Biochemist: The target is the endoribonuclease MazF from Actinomycetes: MKVEPKRGDLWTLAGGGGKLTTKPRPALIITSDVFSDFDFVTVLLITTDHTEGFTRIPIPASQQTGLTEPSMIQADTIVTVLRRNLQQRCGYVTPTVLAKVREVVTAYLGFGG

The starting design is a 92-residue minibinder: MSANSTRAERIAELLKMARVANEALLELYEVSGGDEDVLQAFSPVFFLVYALEPDAVTLADLEQAYFHMRLARAKLSDELKAILDRYMKQLQ

The two are predicted to dock like this:
Amino acid sequence: MKVEPKRGDLWTLAGGGGKLTTKPRPALIITSDVFSDFDFVTVLLITTDHTEGFTRIPIPASQQTGLTEPSMIQADTIVTVLRRNLQQRCGYVTPTVLAKVREVVTAYLGFGG
Amino acid sequence: MSANSTRAERIAELLKMARVANEALLELYEVSGGDEDVLQAFSPVFFLVYALEPDAVTLADLEQAYFHMRLARAKLSDELKAILDRYMKQLQ
Repeated sequence: MKVEPKRGDLWTLAGGGGKLTTKPRPALIITSDVFSDFDFVTVLLITTDHTEGFTRIPIPASQQTGLTEPSMIQADTIVTVLRRNLQQRCGYVTPTVLAKVREVVTAYLGFGG
Repeated sequence: MSANSTRAERIAELLKMARVANEALLELYEVSGGDEDVLQAFSPVFFLVYALEPDAVTLADLEQAYFHMRLARAKLSDELKAILDRYMKQLQ
């Protein structure tokens, strides 16, 4: 069954060869679903490093997220990847988390005046 | 885009910019030999597509989109700028 990446989903990325990526690392899809035909997808990276900060948004290990360890969305680590580099869907985050993500990334980039 | 634009016109303009940026980036990425710095130059532009909400697209959002397109352009070599500029003509 083929699953399309959707905004709010957590997906693993291909090509993560560093020490922090000995296991496929999940990323949060933030690209609007209206652009499902784009060649590129914009994501936020996720880490198990619990260093707190303005741009760190906690997400739990759960069946919904598919994460095996409590993690942090790195709202300051905005990465654009090829859609075909998204490998496997892990799960998704709640609309409340997405709203927080929008708030934090918007402030980080200076949008919204 | 005029100060009297409708919300539908603003959404259409942002959608057009996003699609032009996507098409341009594919060619820029290929011509650059898969340069990751070229990809990441466009990340702020593509964040704006995340912000699309039926009630949220403003003239300020469009101004920010054009601003970040100019910033992305500034990071490119002259060869890549010429490619991007060809695509940018579609926004006129």

Where do they meet?

Structural biologist: Binder helix 1 lies against the target's Phe35, Phe38 and Phe40. Helix 2 runs from the target strand bearing Ile78 and Thr80 toward the target helix bearing Arg102 and Leu109, while helix 3 meets the target's Phe111 in a terminal loop. Every structure and change in binding here is computed, not measured.

Biochemist: True or false: Phe46→Met makes the binder hold the target less tightly than the starting design does.

Structural biologist: False; predicted binding is roughly equal. Phe46, on helix 2, rests against target Thr80, whereas the flexible methionine only grazes target Thr42 and Thr80. The ring's contact seems dispensable. The starting design remains the current lead.

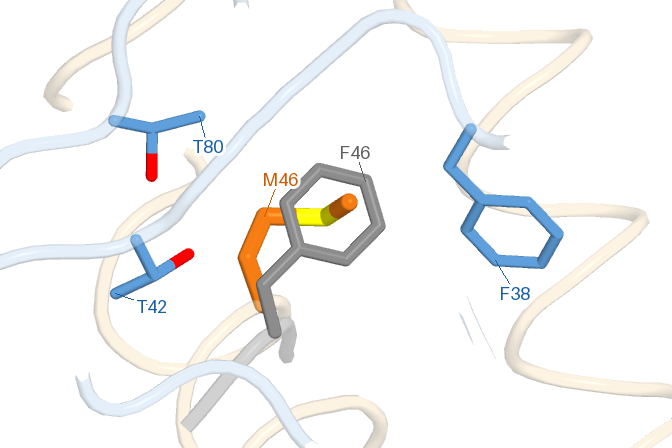
Phe46→Met, with the old side chain in gray, the new one in orange, and target Phe38, Thr42 and Thr80 in blue. Here and below, any dashes link polar atoms that lie close in one sampled model; the discussion ignores those that don't recur across predictions.

Biochemist: In your opinion, does Phe46→Leu/Ala51→Gly/Glu53→Gly push affinity up or down?

Structural biologist: Neither direction, the prediction suggests. Leucine keeps the contact with target Thr80. In the loop after helix 2, position 51 switches its backbone hydrogen bond from target Arg102 to Arg7, and position 53 gives up its packing against Arg102. These changes may be small or may cancel, and none is kept.

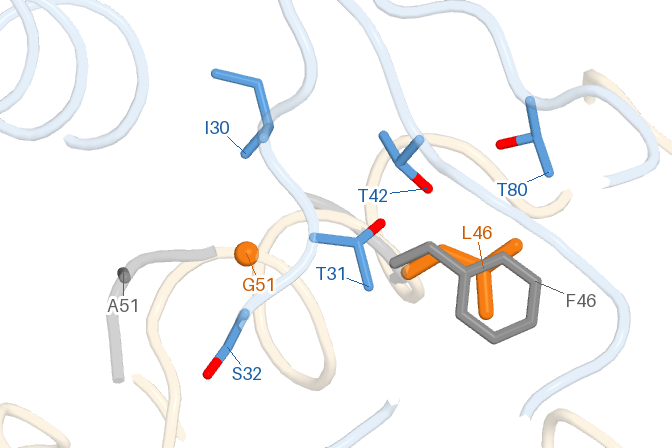
Ala51→Gly and Phe46→Leu near target Ile30, Ser32 and Thr80, with the old binder overlaid on the new pose.

Biochemist: Up, down or flat: how does Leu48→Gly affect binding?

Structural biologist: Up, as modelled. Leu48 on helix 2 leans on target Phe111, which glycine scarcely reaches. However, binder Asp61 now meets that ring, binder Pro44 meets target Leu109, and binder Gln64 hydrogen-bonds to the Leu109 backbone. Glycine usually costs helix stability, but removing bulk may let this end of the target settle against helix 3. This becomes the current lead.

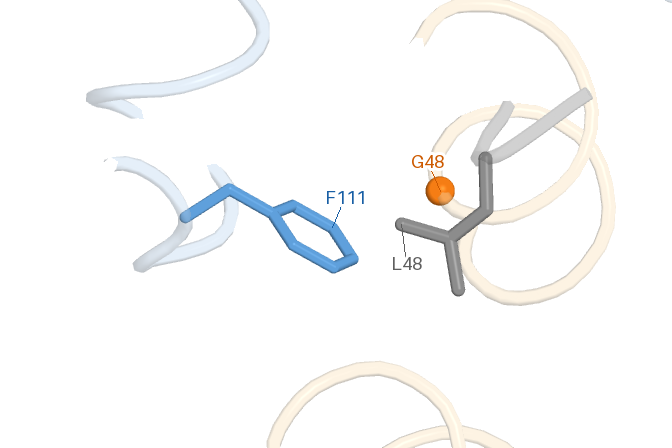
Leu48→Gly beside target Phe111.

Biochemist: How would binding shift if this new lead took on Phe46→Met?

Structural biologist: It is not expected to shift. Again, packing against target Thr80 gives way to glancing contacts with Thr42 and Thr80. Binder Tyr50 gains a backbone hydrogen bond with target Ser32, while binder Arg19 loses its salt bridge to target Asp37. Phe46 stays.

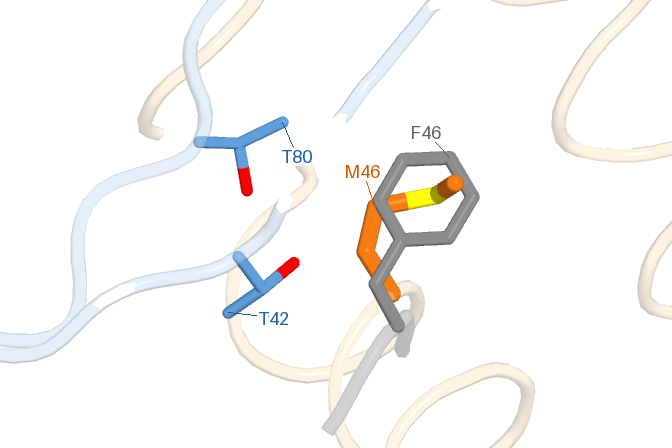
Phe46→Met beside target Thr42 and Thr80.

Biochemist: True or false: the Glu36→Gln variant binds less tightly than the current lead.

Structural biologist: False; computed binding is about the same. Glu36 on helix 2 touches target Gly18, while the neutral glutamine finds no lasting partner. Neither the charge nor that contact appears to matter much, and the lead stands.

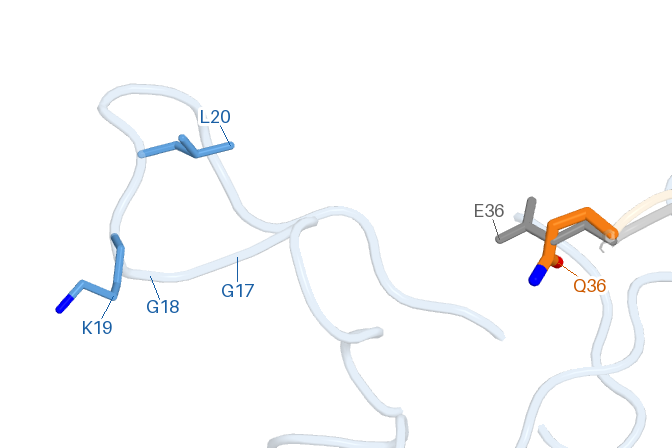
Glu36→Gln near target Gly17, Gly18, Lys19 and Leu20.

Biochemist: Which way do you think Arg19→Phe/Phe47→Tyr/Asp61→Ser pushes affinity?

Structural biologist: Down, by prediction. On helix 1, Phe19 still touches target Phe38 but cannot keep arginine's salt bridge to Asp37. On helix 2, Tyr47 occupies the same largely nonpolar pocket of target Ile30, Val105, Thr106, Leu109 and Phe111, adding hydrogen bonds to Arg102 and Thr106. On helix 3, Ser61 loses aspartate's hydrogen bonds to the backbone of target Gly112 and Gly113. The lost polar contacts or the cost of burying a hydroxyl could be responsible; this round cannot separate them. All three are dropped.

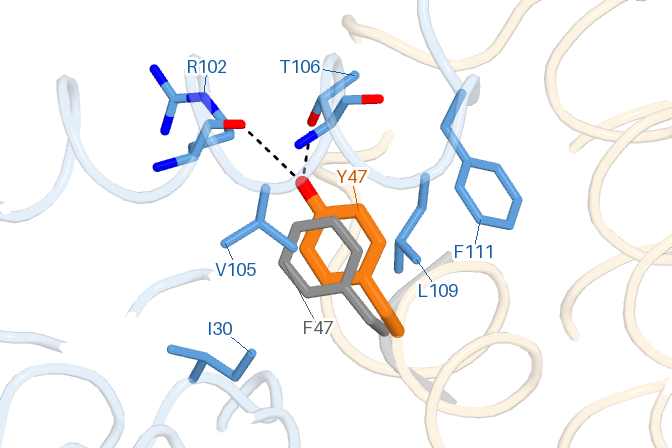
Phe47→Tyr among target Ile30, Arg102, Val105, Thr106, Leu109 and Phe111.

Biochemist: Up, down or flat for Ser43→Asn/Gln64→Arg/His68→Tyr?

Structural biologist: Sharply down in the prediction. Asn43 on helix 2 keeps serine's hydrogen bonds to target Ile78 and Thr80, and also touches Val79. On helix 3, Arg64 loses glutamine's bond to the target's Leu109 backbone and its contact with Gly110. Tyr68 retains histidine's bond to that backbone but no longer packs against Leu109. Larger side chains may be prying the surfaces apart, though no single mutation can be blamed. The lead is unchanged.

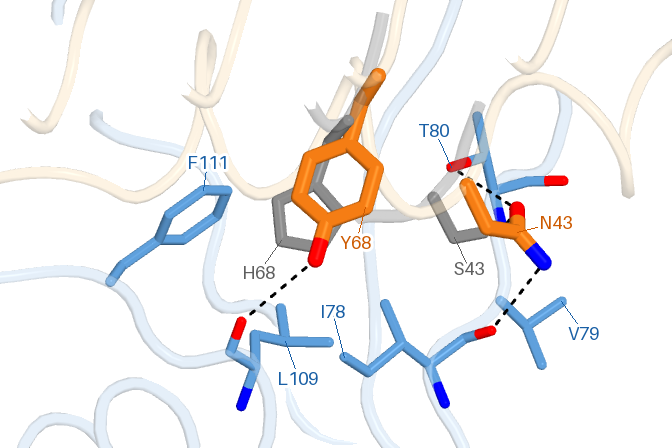
Ser43→Asn and His68→Tyr with target Ile78, Val79, Thr80, Leu109 and Phe111.

Biochemist: How would binding respond to Pro44→Trp?

Structural biologist: It is predicted to weaken. Pro44 on helix 2 sits against target Leu109. Tryptophan reaches target Ile78 and Tyr108 as well, but binder Tyr29 loses its contact with target Leu82. The big ring may nudge the binder out of position, so extra local contact need not help. Proline stays.

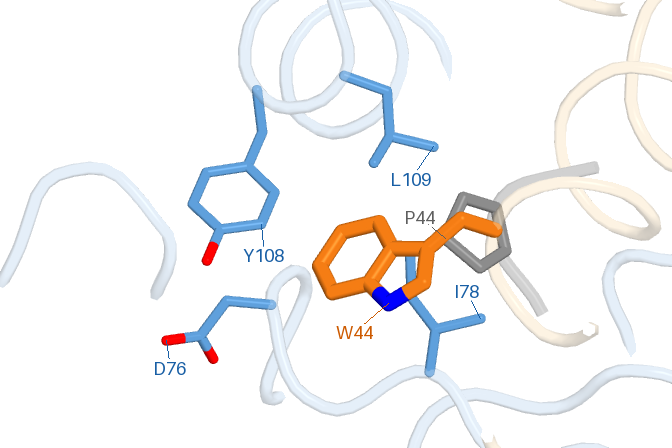
Pro44→Trp near target Asp76, Ile78, Tyr108 and Leu109.

Biochemist: True or false: Glu36→Thr loosens binding relative to the current lead.

Structural biologist: False; the two are modelled as roughly equal. Glutamate's contact with target Gly18 is replaced by a faint brush with Lys19. As with glutamine, position 36 looks peripheral, and the mutation is not kept.

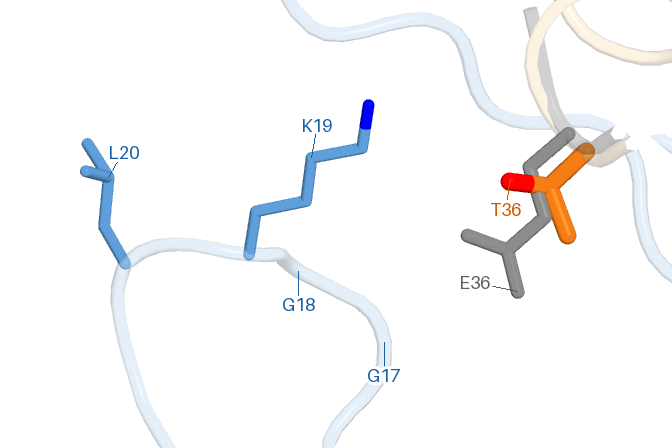
Glu36→Thr near target Gly17, Gly18, Lys19 and Leu20.

Biochemist: What is your view on Ser43→Trp: does affinity rise or fall?

Structural biologist: Predicted affinity falls steeply. The small serine hydrogen-bonds to the backbone of target Ile78 and Thr80, and to the Thr80 side chain. Tryptophan lies against target Ile78 and Leu109 but makes none of those bonds, and binder Gln40, Pro44 and Gln64 each lose packing. This spot appears to need a compact polar group that can approach the strand closely. Serine stays.

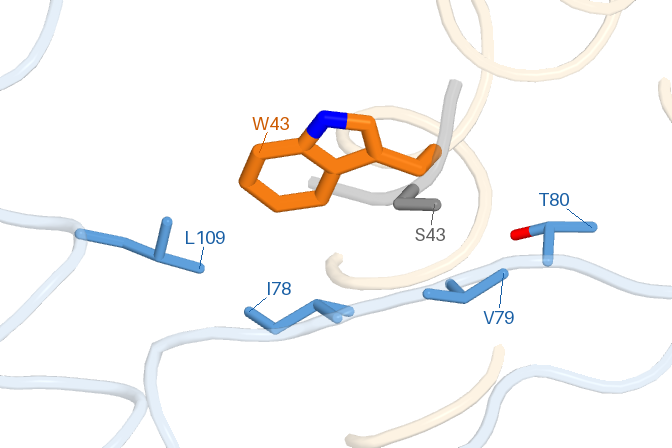
Ser43→Trp beside target Ile78, Val79, Thr80 and Leu109.

Biochemist: Answer with up, down or flat: what does Tyr50→Thr/Ala51→Gly/His68→Tyr do to binding?

Structural biologist: Up, by a large predicted margin. In the lead, Tyr50 at the end of helix 2 touches target Thr31. Threonine instead nestles against target Phe35 and Phe38 and pairs its backbone with that of Ser32. Gly51 makes a backbone hydrogen bond to target Arg102, which alanine only skims, while Tyr68 preserves histidine's contacts. Binder Asn22 also gains a bond to the target's Phe40 backbone, although binder Arg19 loses its salt bridge.

Smaller residues at 50 and 51 may let the backbones fit together better. Still, Gly51 and Tyr68 each appear in earlier combinations that bring no predicted gain, and Thr50 is not tested alone, so the credit goes to the set. It becomes the current lead.

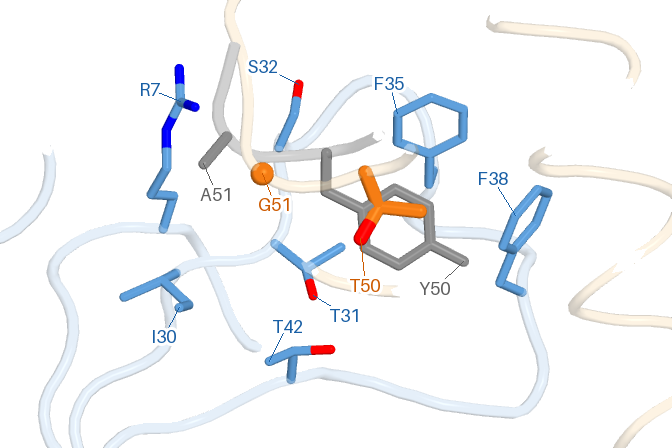
Tyr50→Thr and Ala51→Gly near target Arg7, Thr31, Ser32, Phe35 and Phe38.

Biochemist: How would binding shift with Asn22→Leu/Gly48→Asn/Gly51→Asn?

Structural biologist: It is expected to weaken greatly. In the lead, Asn22 on helix 1 hydrogen-bonds to target Asp39 and Phe40, which a leucine side chain cannot do. The other mutations add bulk near target Phe111 and Arg102. The variant cannot be placed reliably on the target, however, so its contacts and the cause remain uncertain. It is set aside.

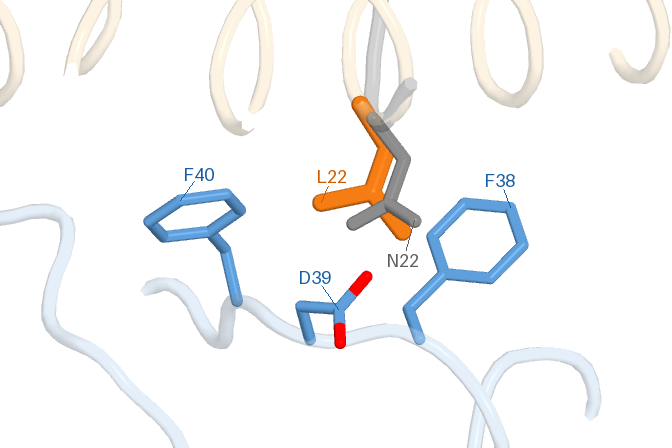
Asn22→Leu near target Phe38, Asp39 and Phe40, with the variant overlaid on the earlier design's pose.

Biochemist: True or false: with Phe46→Met, the current lead binds less tightly.

Structural biologist: False; it is predicted to bind more tightly. In this background Phe46 rests against target Phe40 rather than Thr80, and methionine lightly touches target Phe40, Thr42 and Thr80. Those contacts do not explain the gain. Since the same mutation is neutral in earlier rounds, its value seems to depend on the surrounding residues. Met46 joins the current lead.

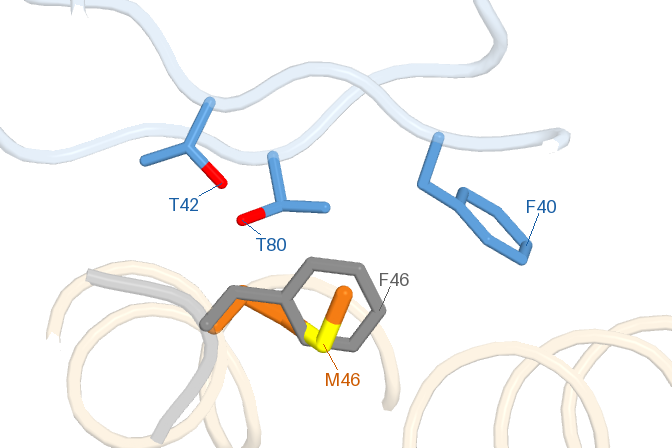
Phe46→Met beside target Phe40, Thr42 and Thr80.

Biochemist: Would you say Gly51→Ser/Ala65→Ile/Tyr68→Phe moves affinity up or down?

Structural biologist: Neither, as computed. Gly51, whose backbone now bonds to target Arg7, gives way to a serine bonding with target Ile30 and Arg102. On helix 3, Ile65 meets target Phe111 more fully than alanine does. Phe68 keeps the ring packing but, lacking a hydroxyl, loses the bond to the target's Leu109 backbone. Gains and losses may balance, and the lead stands.

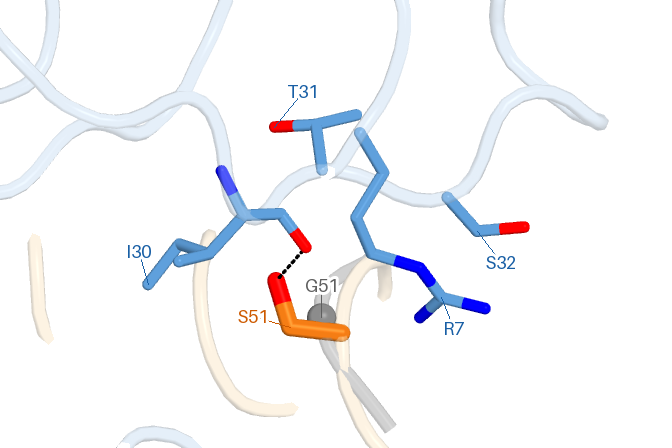
Gly51→Ser near target Arg7, Ile30, Thr31 and Ser32.

Biochemist: Up, down or flat: how does Asn22→Ser affect binding?

Structural biologist: Flat, in the prediction. Serine stays against target Phe38 but loses asparagine's hydrogen bonds to Asp39 and Phe40. Those bonds may do little more than repay the cost of displacing water. The lead keeps Asn22.

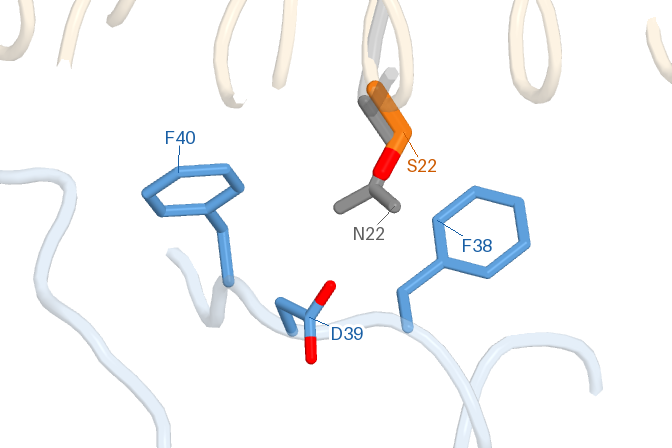
Asn22→Ser beside target Phe38, Asp39 and Phe40.

Biochemist: How would binding change if the binder took on Asn22→Arg/Leu25→Trp/Leu26→Met?

Structural biologist: Modelled binding weakens a great deal. All three sit on helix 1. Arg22 trades asparagine's hydrogen bonds for a salt bridge to target Asp39, Trp25 extends beyond target Phe40 to Thr80 and Leu82, and Met26 touches target Asp39 instead of Phe40. Binder Leu39 also loses contact with Phe40. Because serine sheds the same hydrogen bonds without a predicted penalty, crowding around Phe40 is the likelier explanation, though the mutations are not separated. None is kept.

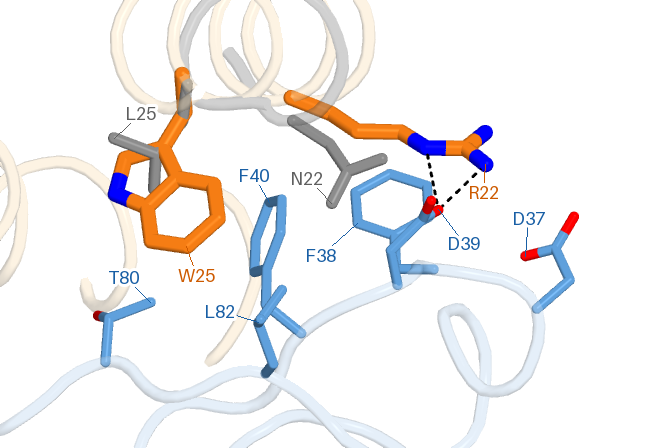
Asn22→Arg and Leu25→Trp among target Phe38, Asp39, Phe40, Thr80 and Leu82.

Biochemist: Which design ranks best overall?

Structural biologist: The one carrying Phe46→Met/Leu48→Gly/Tyr50→Thr/Ala51→Gly/His68→Tyr. Its interface is confidently modelled, and its predicted binding is far better than the starting design's. Its sequence is: MSANSTRAERIAELLKMARVANEALLELYEVSGGDEDVLQAFSPVMFGVTGLEPDAVTLADLEQAYFYMRLARAKLSDELKAILDRYMKQLQ

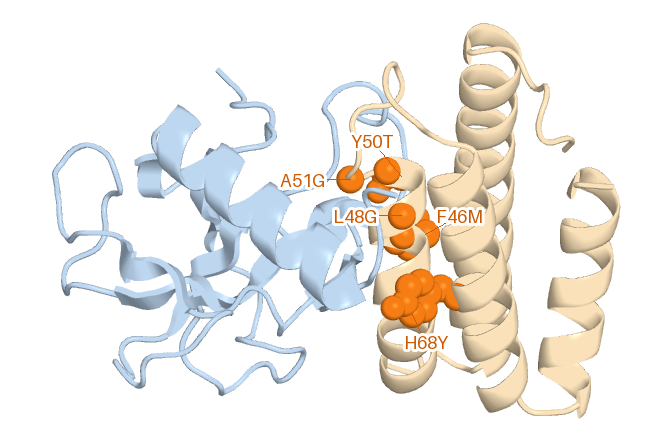
The final complex, with the target in pale blue, the binder in pale orange, and side chains that differ from the start as orange spheres.

Biochemist: What does this target want from a binder?

Structural biologist: The predictions favor a close, largely nonpolar fit with hydrogen bonds to the target's backbone. On helix 1, aliphatic Leu15, Ala18, Leu25 and Leu26 cover target Phe35, Phe38 and Phe40. On helix 2, small, polar Ser43 meets the target strand, compact Pro44 meets target Leu109, and aromatic Phe47 fills the neighboring pocket. On helix 3, Asp61, Gln64 and Tyr68 surround target Phe111 while offering polar groups to the nearby backbone.

They also favor glycine at binder position 48, the combination of Thr50, Gly51 and Tyr68, and, in that setting, flexible methionine at 46. Position 36 tolerates both polar replacements tried, and 22 accepts serine. They argue against tryptophan at 43 or 44, and against enlarging 22, 25 and 26 together or 43, 64 and 68 together: bulk that adds contacts in one place appears to disturb the fit elsewhere.